User: The target is the DUF4174 domain-containing protein from Marivita.

Target sequence: MLAALLFAVPVMGQAQDDSATIDDLSIDMIRSAENVTLEEFLWIKRPIVVFADSPADPRYVQQMQYLTSDLNALDLRDVVIITDTNPSERSSARIALRPRGFMLAIIDKDGGVKQRKPLPWSVREISRAIDKMPTRQQEIQDRTEESPRG

Starting minibinder: MSLERLMRIYLRIIREVEETGDPRETLNEARREEGLPARVMRVYGRLLPRYLRDPSSIADAEEPLRAAAQ

Advisor: The structures and binding effects here are model predictions, so experiments might show something different.

User: Binder G45, in helix 3, only grazes target L42 and I44. How would predicted binding shift with G to I at position 45?

Advisor: It is expected to weaken sharply. No reliable bound structure emerges, perhaps because the helix lies too close to the target to admit a branched side chain.

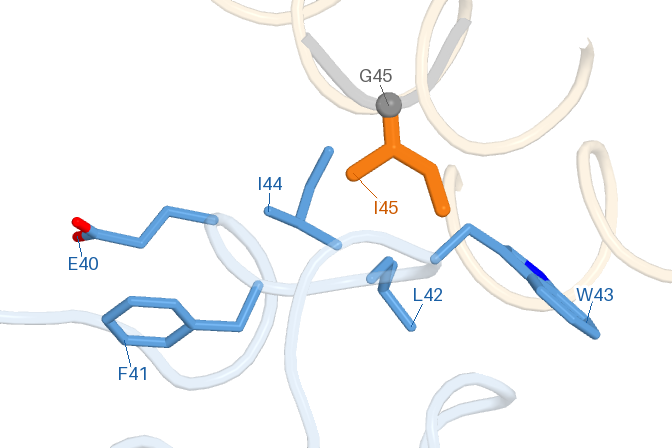
G to I at position 45, overlaid on the earlier pose, with the old residue gray, the new orange and target E40 through I44 blue. Each close-up shows one of several predicted models, with close polar atoms joined by dashes; the text goes by what most predictions agree on, which may be fewer bonds.

User: Binder N28, in helix 2, hydrogen-bonds to target W43 and the D110 backbone. Is binding expected to suffer from N to Y at position 28 plus G to A at position 45?

Advisor: Yes, predicted binding is much weaker, with no clear placement on the target. Tyrosine probably cannot reproduce asparagine's hydrogen bonds, though either replacement could be responsible.

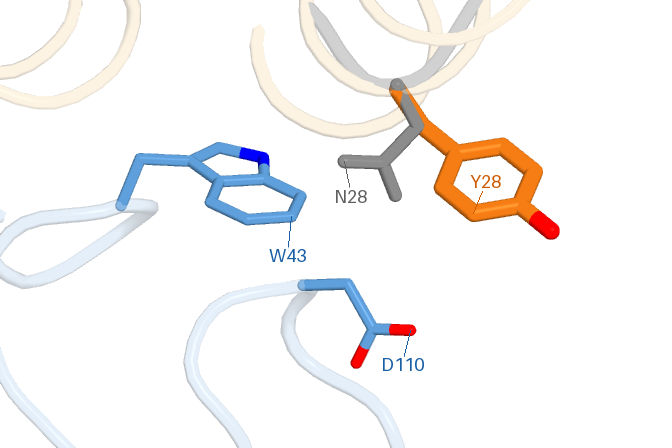
N to Y at position 28, overlaid on the earlier pose beside target W43 and D110.

User: In binder helix 2, L27 rests against target L42 and W43, and R31 against that same tryptophan. Does L to R at position 27 with R to L at position 31 enhance modelled binding?

Advisor: No, it greatly reduces predicted binding, leaving the pose uncertain. A charge on that hydrophobic patch is a plausible cause, but the replacements' effects are not separated.

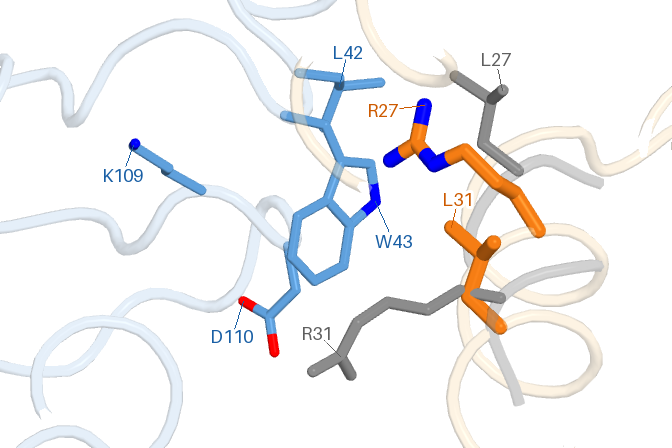
L to R at position 27 and R to L at position 31, with target L42, W43, K109 and D110.

User: In binder helix 3, R46 touches target I44, while R53 has no lasting contact. Where does R to E at position 46 with R to A at position 53 land relative to the starting design?

Advisor: Above it in predicted binding, so this variant becomes the incumbent, the design to build on. Binder E46 still touches target I44, binder A53 stays uninvolved, and binder R42 gains a hydrogen bond to the I44 backbone. Less positive charge may suit target K45 and K109, though neither replacement can be credited alone.

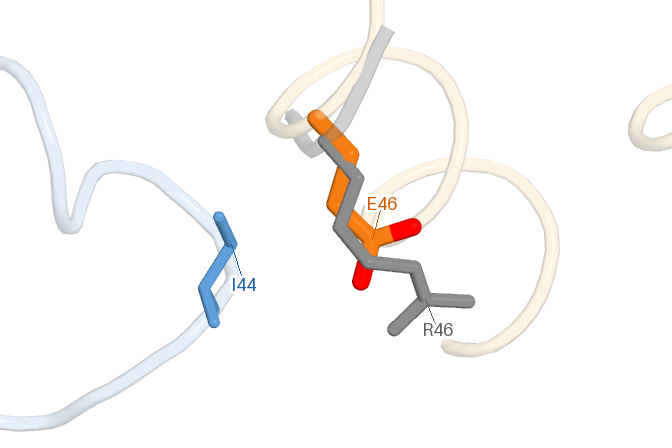
R to E at position 46, beside target I44.

User: What is the outcome of N to S at position 28, where asparagine bonds to target W43 and D110?

Advisor: A large predicted reduction, with no dependable pose. Serine is also polar, but probably too short to bridge both partners.

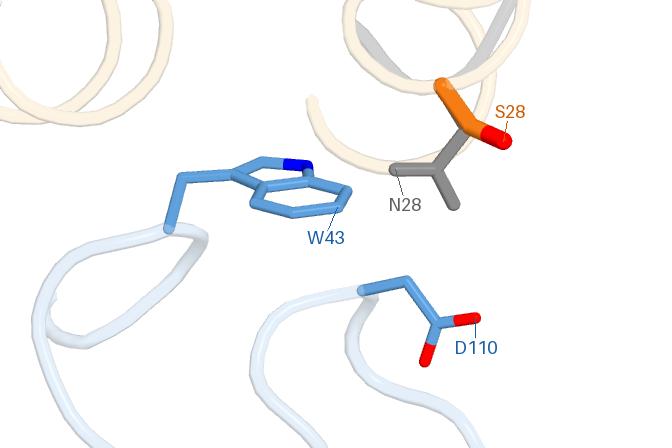
N to S at position 28, overlaid on the earlier pose near target W43 and D110.

User: Binder R24, in helix 2, lies against target L42 and G111 and hydrogen-bonds to the D110 backbone. Does R to Y at position 24 improve on the incumbent?

Advisor: No, predicted binding declines steeply, and the placement is unresolved. A rigid ring likely cannot mimic arginine's flexible reach to that backbone.

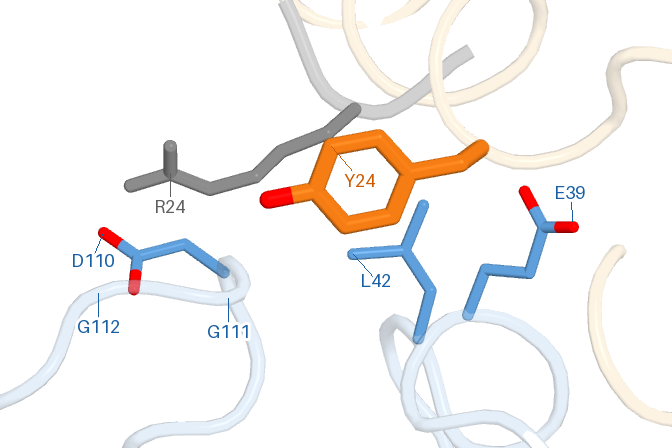
R to Y at position 24, with target E39, L42 and D110 through G112.

User: Binder L27 contacts target L42 and W43. Binder R42 bonds to the target's I44 backbone, near the like charges of K45 and K109. How would computed binding shift with L to R at position 27 and R to L at position 42?

Advisor: It is predicted to weaken greatly, and no convincing complex forms. Any relief from repulsion seems outweighed by charging a hydrophobic contact, losing the hydrogen bond, or both.

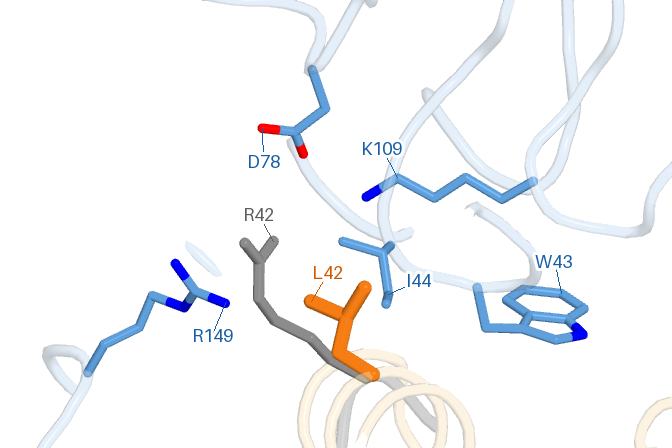
R to L at position 42, overlaid on the earlier pose with target W43, I44, D78, K109 and R149.

User: Is binding expected to fall with just L to H at position 27, where leucine meets target L42 and W43?

Advisor: Yes, predicted binding is far weaker, without a settled pose. Histidine's flat, polar ring probably fits this nonpolar patch poorly.

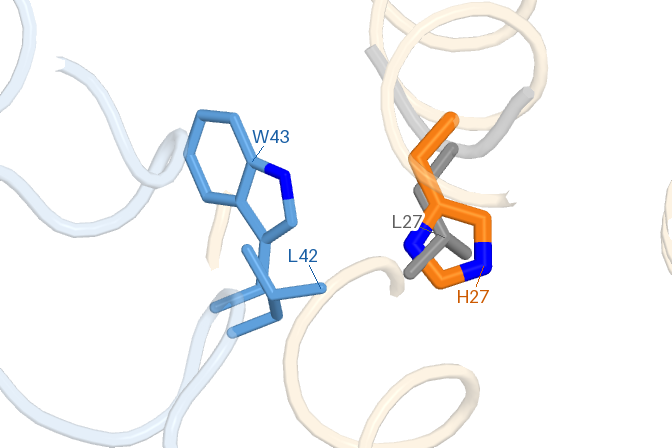
L to H at position 27, overlaid on the earlier pose beside target L42 and W43.

User: At that same contact, does L to T at position 27 enhance predicted binding?

Advisor: No, modelled binding drops heavily, and again the pose is unclear. Threonine is shorter and more polar than leucine, so it likely leaves the patch poorly covered.

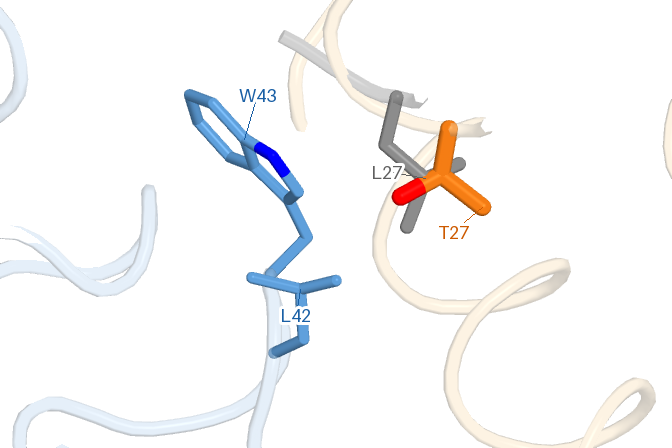
L to T at position 27, with target L42 and W43.

User: Binder N28 bridges target W43 and D110, and binder E46 touches target I44. Where does N to D at position 28 with E to A at position 46 land?

Advisor: Far below the incumbent in predicted binding. Binder D28 loses the hydrogen bonds and sits near the like charge of target D110. Binder A46 scarcely reaches target I44, and binder R42 loses its bond there. Repulsion is a likely contributor, though thinner packing may also matter.

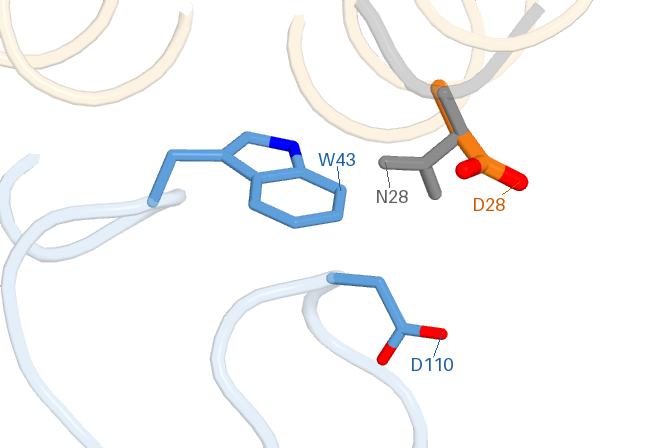
N to D at position 28, with target W43 and D110.

User: Binder L27 and R31 both touch target W43, and the leucine also meets target L42. What is the outcome of L to W at position 27 with R to K at position 31?

Advisor: A predicted reduction. The binder adopts a different pose, its W27 hydrogen-bonding to target S54 and resting against P55 and A56, while its K31 has no stable partner. Tryptophan may be too bulky for the original site, though its effect is not isolated.

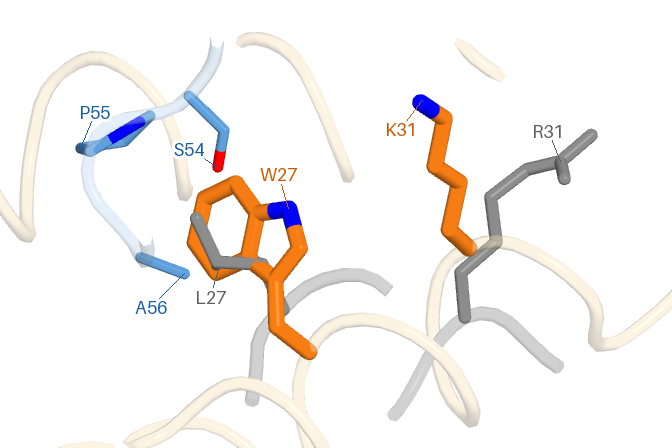
L to W at position 27 and R to K at position 31, with the old binder overlaid on the new pose near target S54, P55 and A56.

User: Binder R42 bonds to the target's I44 backbone but sits near its lysines. Does R to E at position 42 improve predicted binding?

Advisor: No, computed binding declines sharply. Binder E42 only brushes target W43 and I44. Glutamate cannot donate arginine's hydrogen bond, and it may be repelled by target D78.

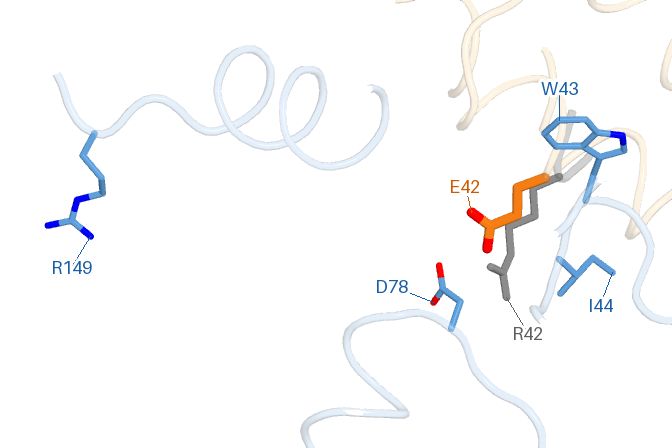
R to E at position 42, with target W43, I44, D78 and R149.

User: Binder R31 leans on target W43. How would modelled binding shift with R to H at position 31?

Advisor: It is expected to strengthen, and this variant becomes the incumbent. Binder H31 keeps the contact with target W43. A compact ring may sit better against tryptophan, though the retained contact alone does not explain the gain.

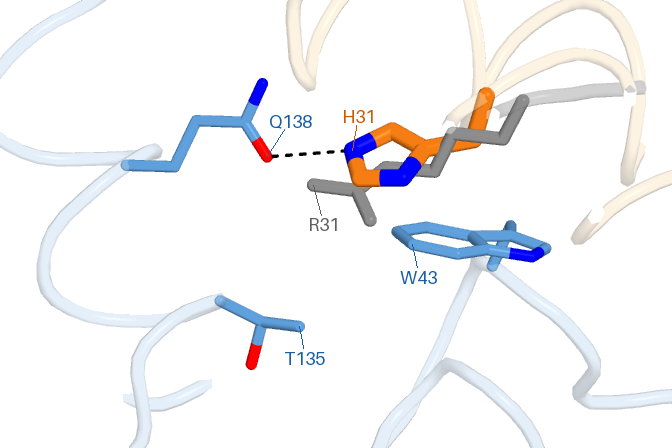
R to H at position 31, with target W43, T135 and Q138.

User: Binder R24 meets target L42, G111 and the D110 backbone, and binder R42 now forms a salt bridge with target D78. Is the variant with R to E at position 24 and R to Q at position 42 expected to bind less well than the incumbent?

Advisor: Yes, computed binding is much weaker, with no trustworthy pose. Glutamate would bring negative charge toward target D110, and glutamine cannot keep the salt bridge, so both may contribute.

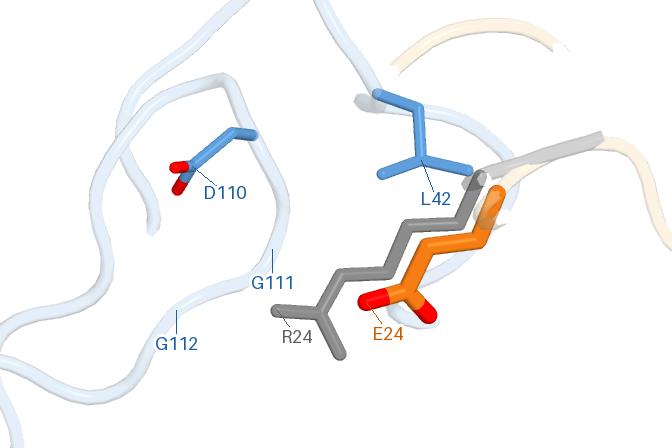
R to E at position 24, with target L42 and D110 through G112.

User: Binder M41, in helix 3, nestles against target W43. Does M to Y at position 41 enhance computed binding?

Advisor: No, it greatly reduces predicted binding. Binder Y41 still touches target W43, binder R24 gains a hydrogen bond to the target's G111 backbone, and binder R42 settles against target I44. However, binder L27 loses target L42, suggesting that the stiff ring disturbs packing worth more than the added contacts.

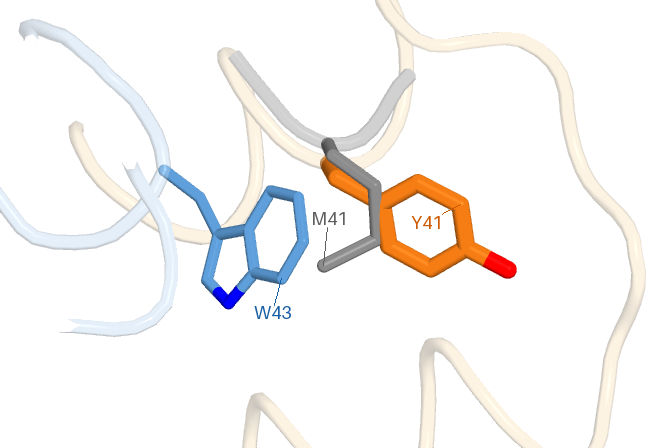
M to Y at position 41, beside target W43.

User: Binder P23, in helix 2, only skims target E39 and L42. Where does P to T at position 23 land?

Advisor: On par in predicted binding, so the incumbent stays. Binder T23 touches target E39 and hydrogen-bonds to it, but a bond at this edge may merely replace one to water.

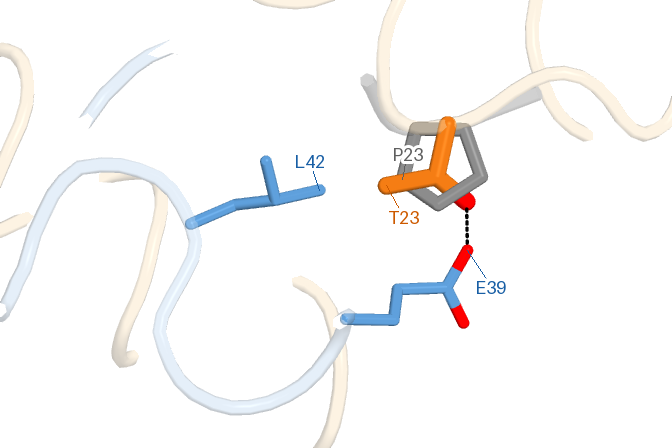
P to T at position 23, with target E39 and L42.

User: Which design is best overall, and what does this target want?

Advisor: The best carries R to H at position 31, R to E at position 46 and R to A at position 53. It is predicted to bind far better than the start, with a confidently modelled interface.

Final sequence: MSLERLMRIYLRIIREVEETGDPRETLNEAHREEGLPARVMRVYGELLPRYLADPSSIADAEEPLRAAAQ

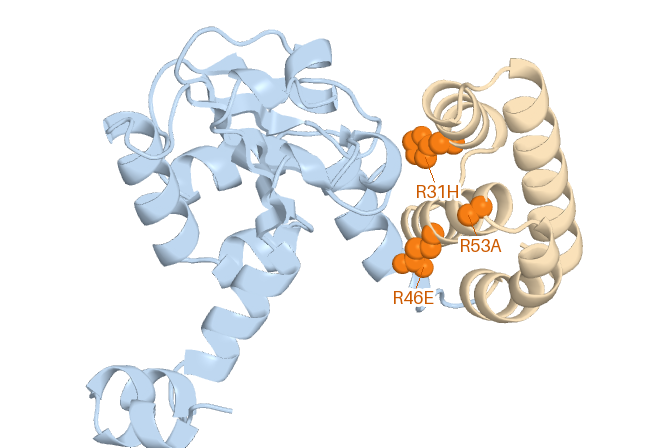
The whole final complex, with the target pale blue, the binder pale orange and side chains that differ from the start as orange spheres.

The predictions favor snug packing around target L42, W43 and I44. On the binder, that means leucine at 27, histidine over arginine at 31, flexible methionine at 41 and tiny glycine at 45.

Polar anchors surround that patch. Binder N28 bridges target W43 and the D110 backbone, binder R24 reaches the same backbone, and binder R42 pairs with target D78. The backbone of binder A38 also bonds to target D142, though no variant probes it. Binder E46 and A53 are favored as a pair.

The predictions argue against polar or oversized residues at binder position 27, bulk at 45, tyrosine at 41, and giving up R24, N28 or R42. Keeping these central contacts appears to matter more than adding hydrogen bonds around them.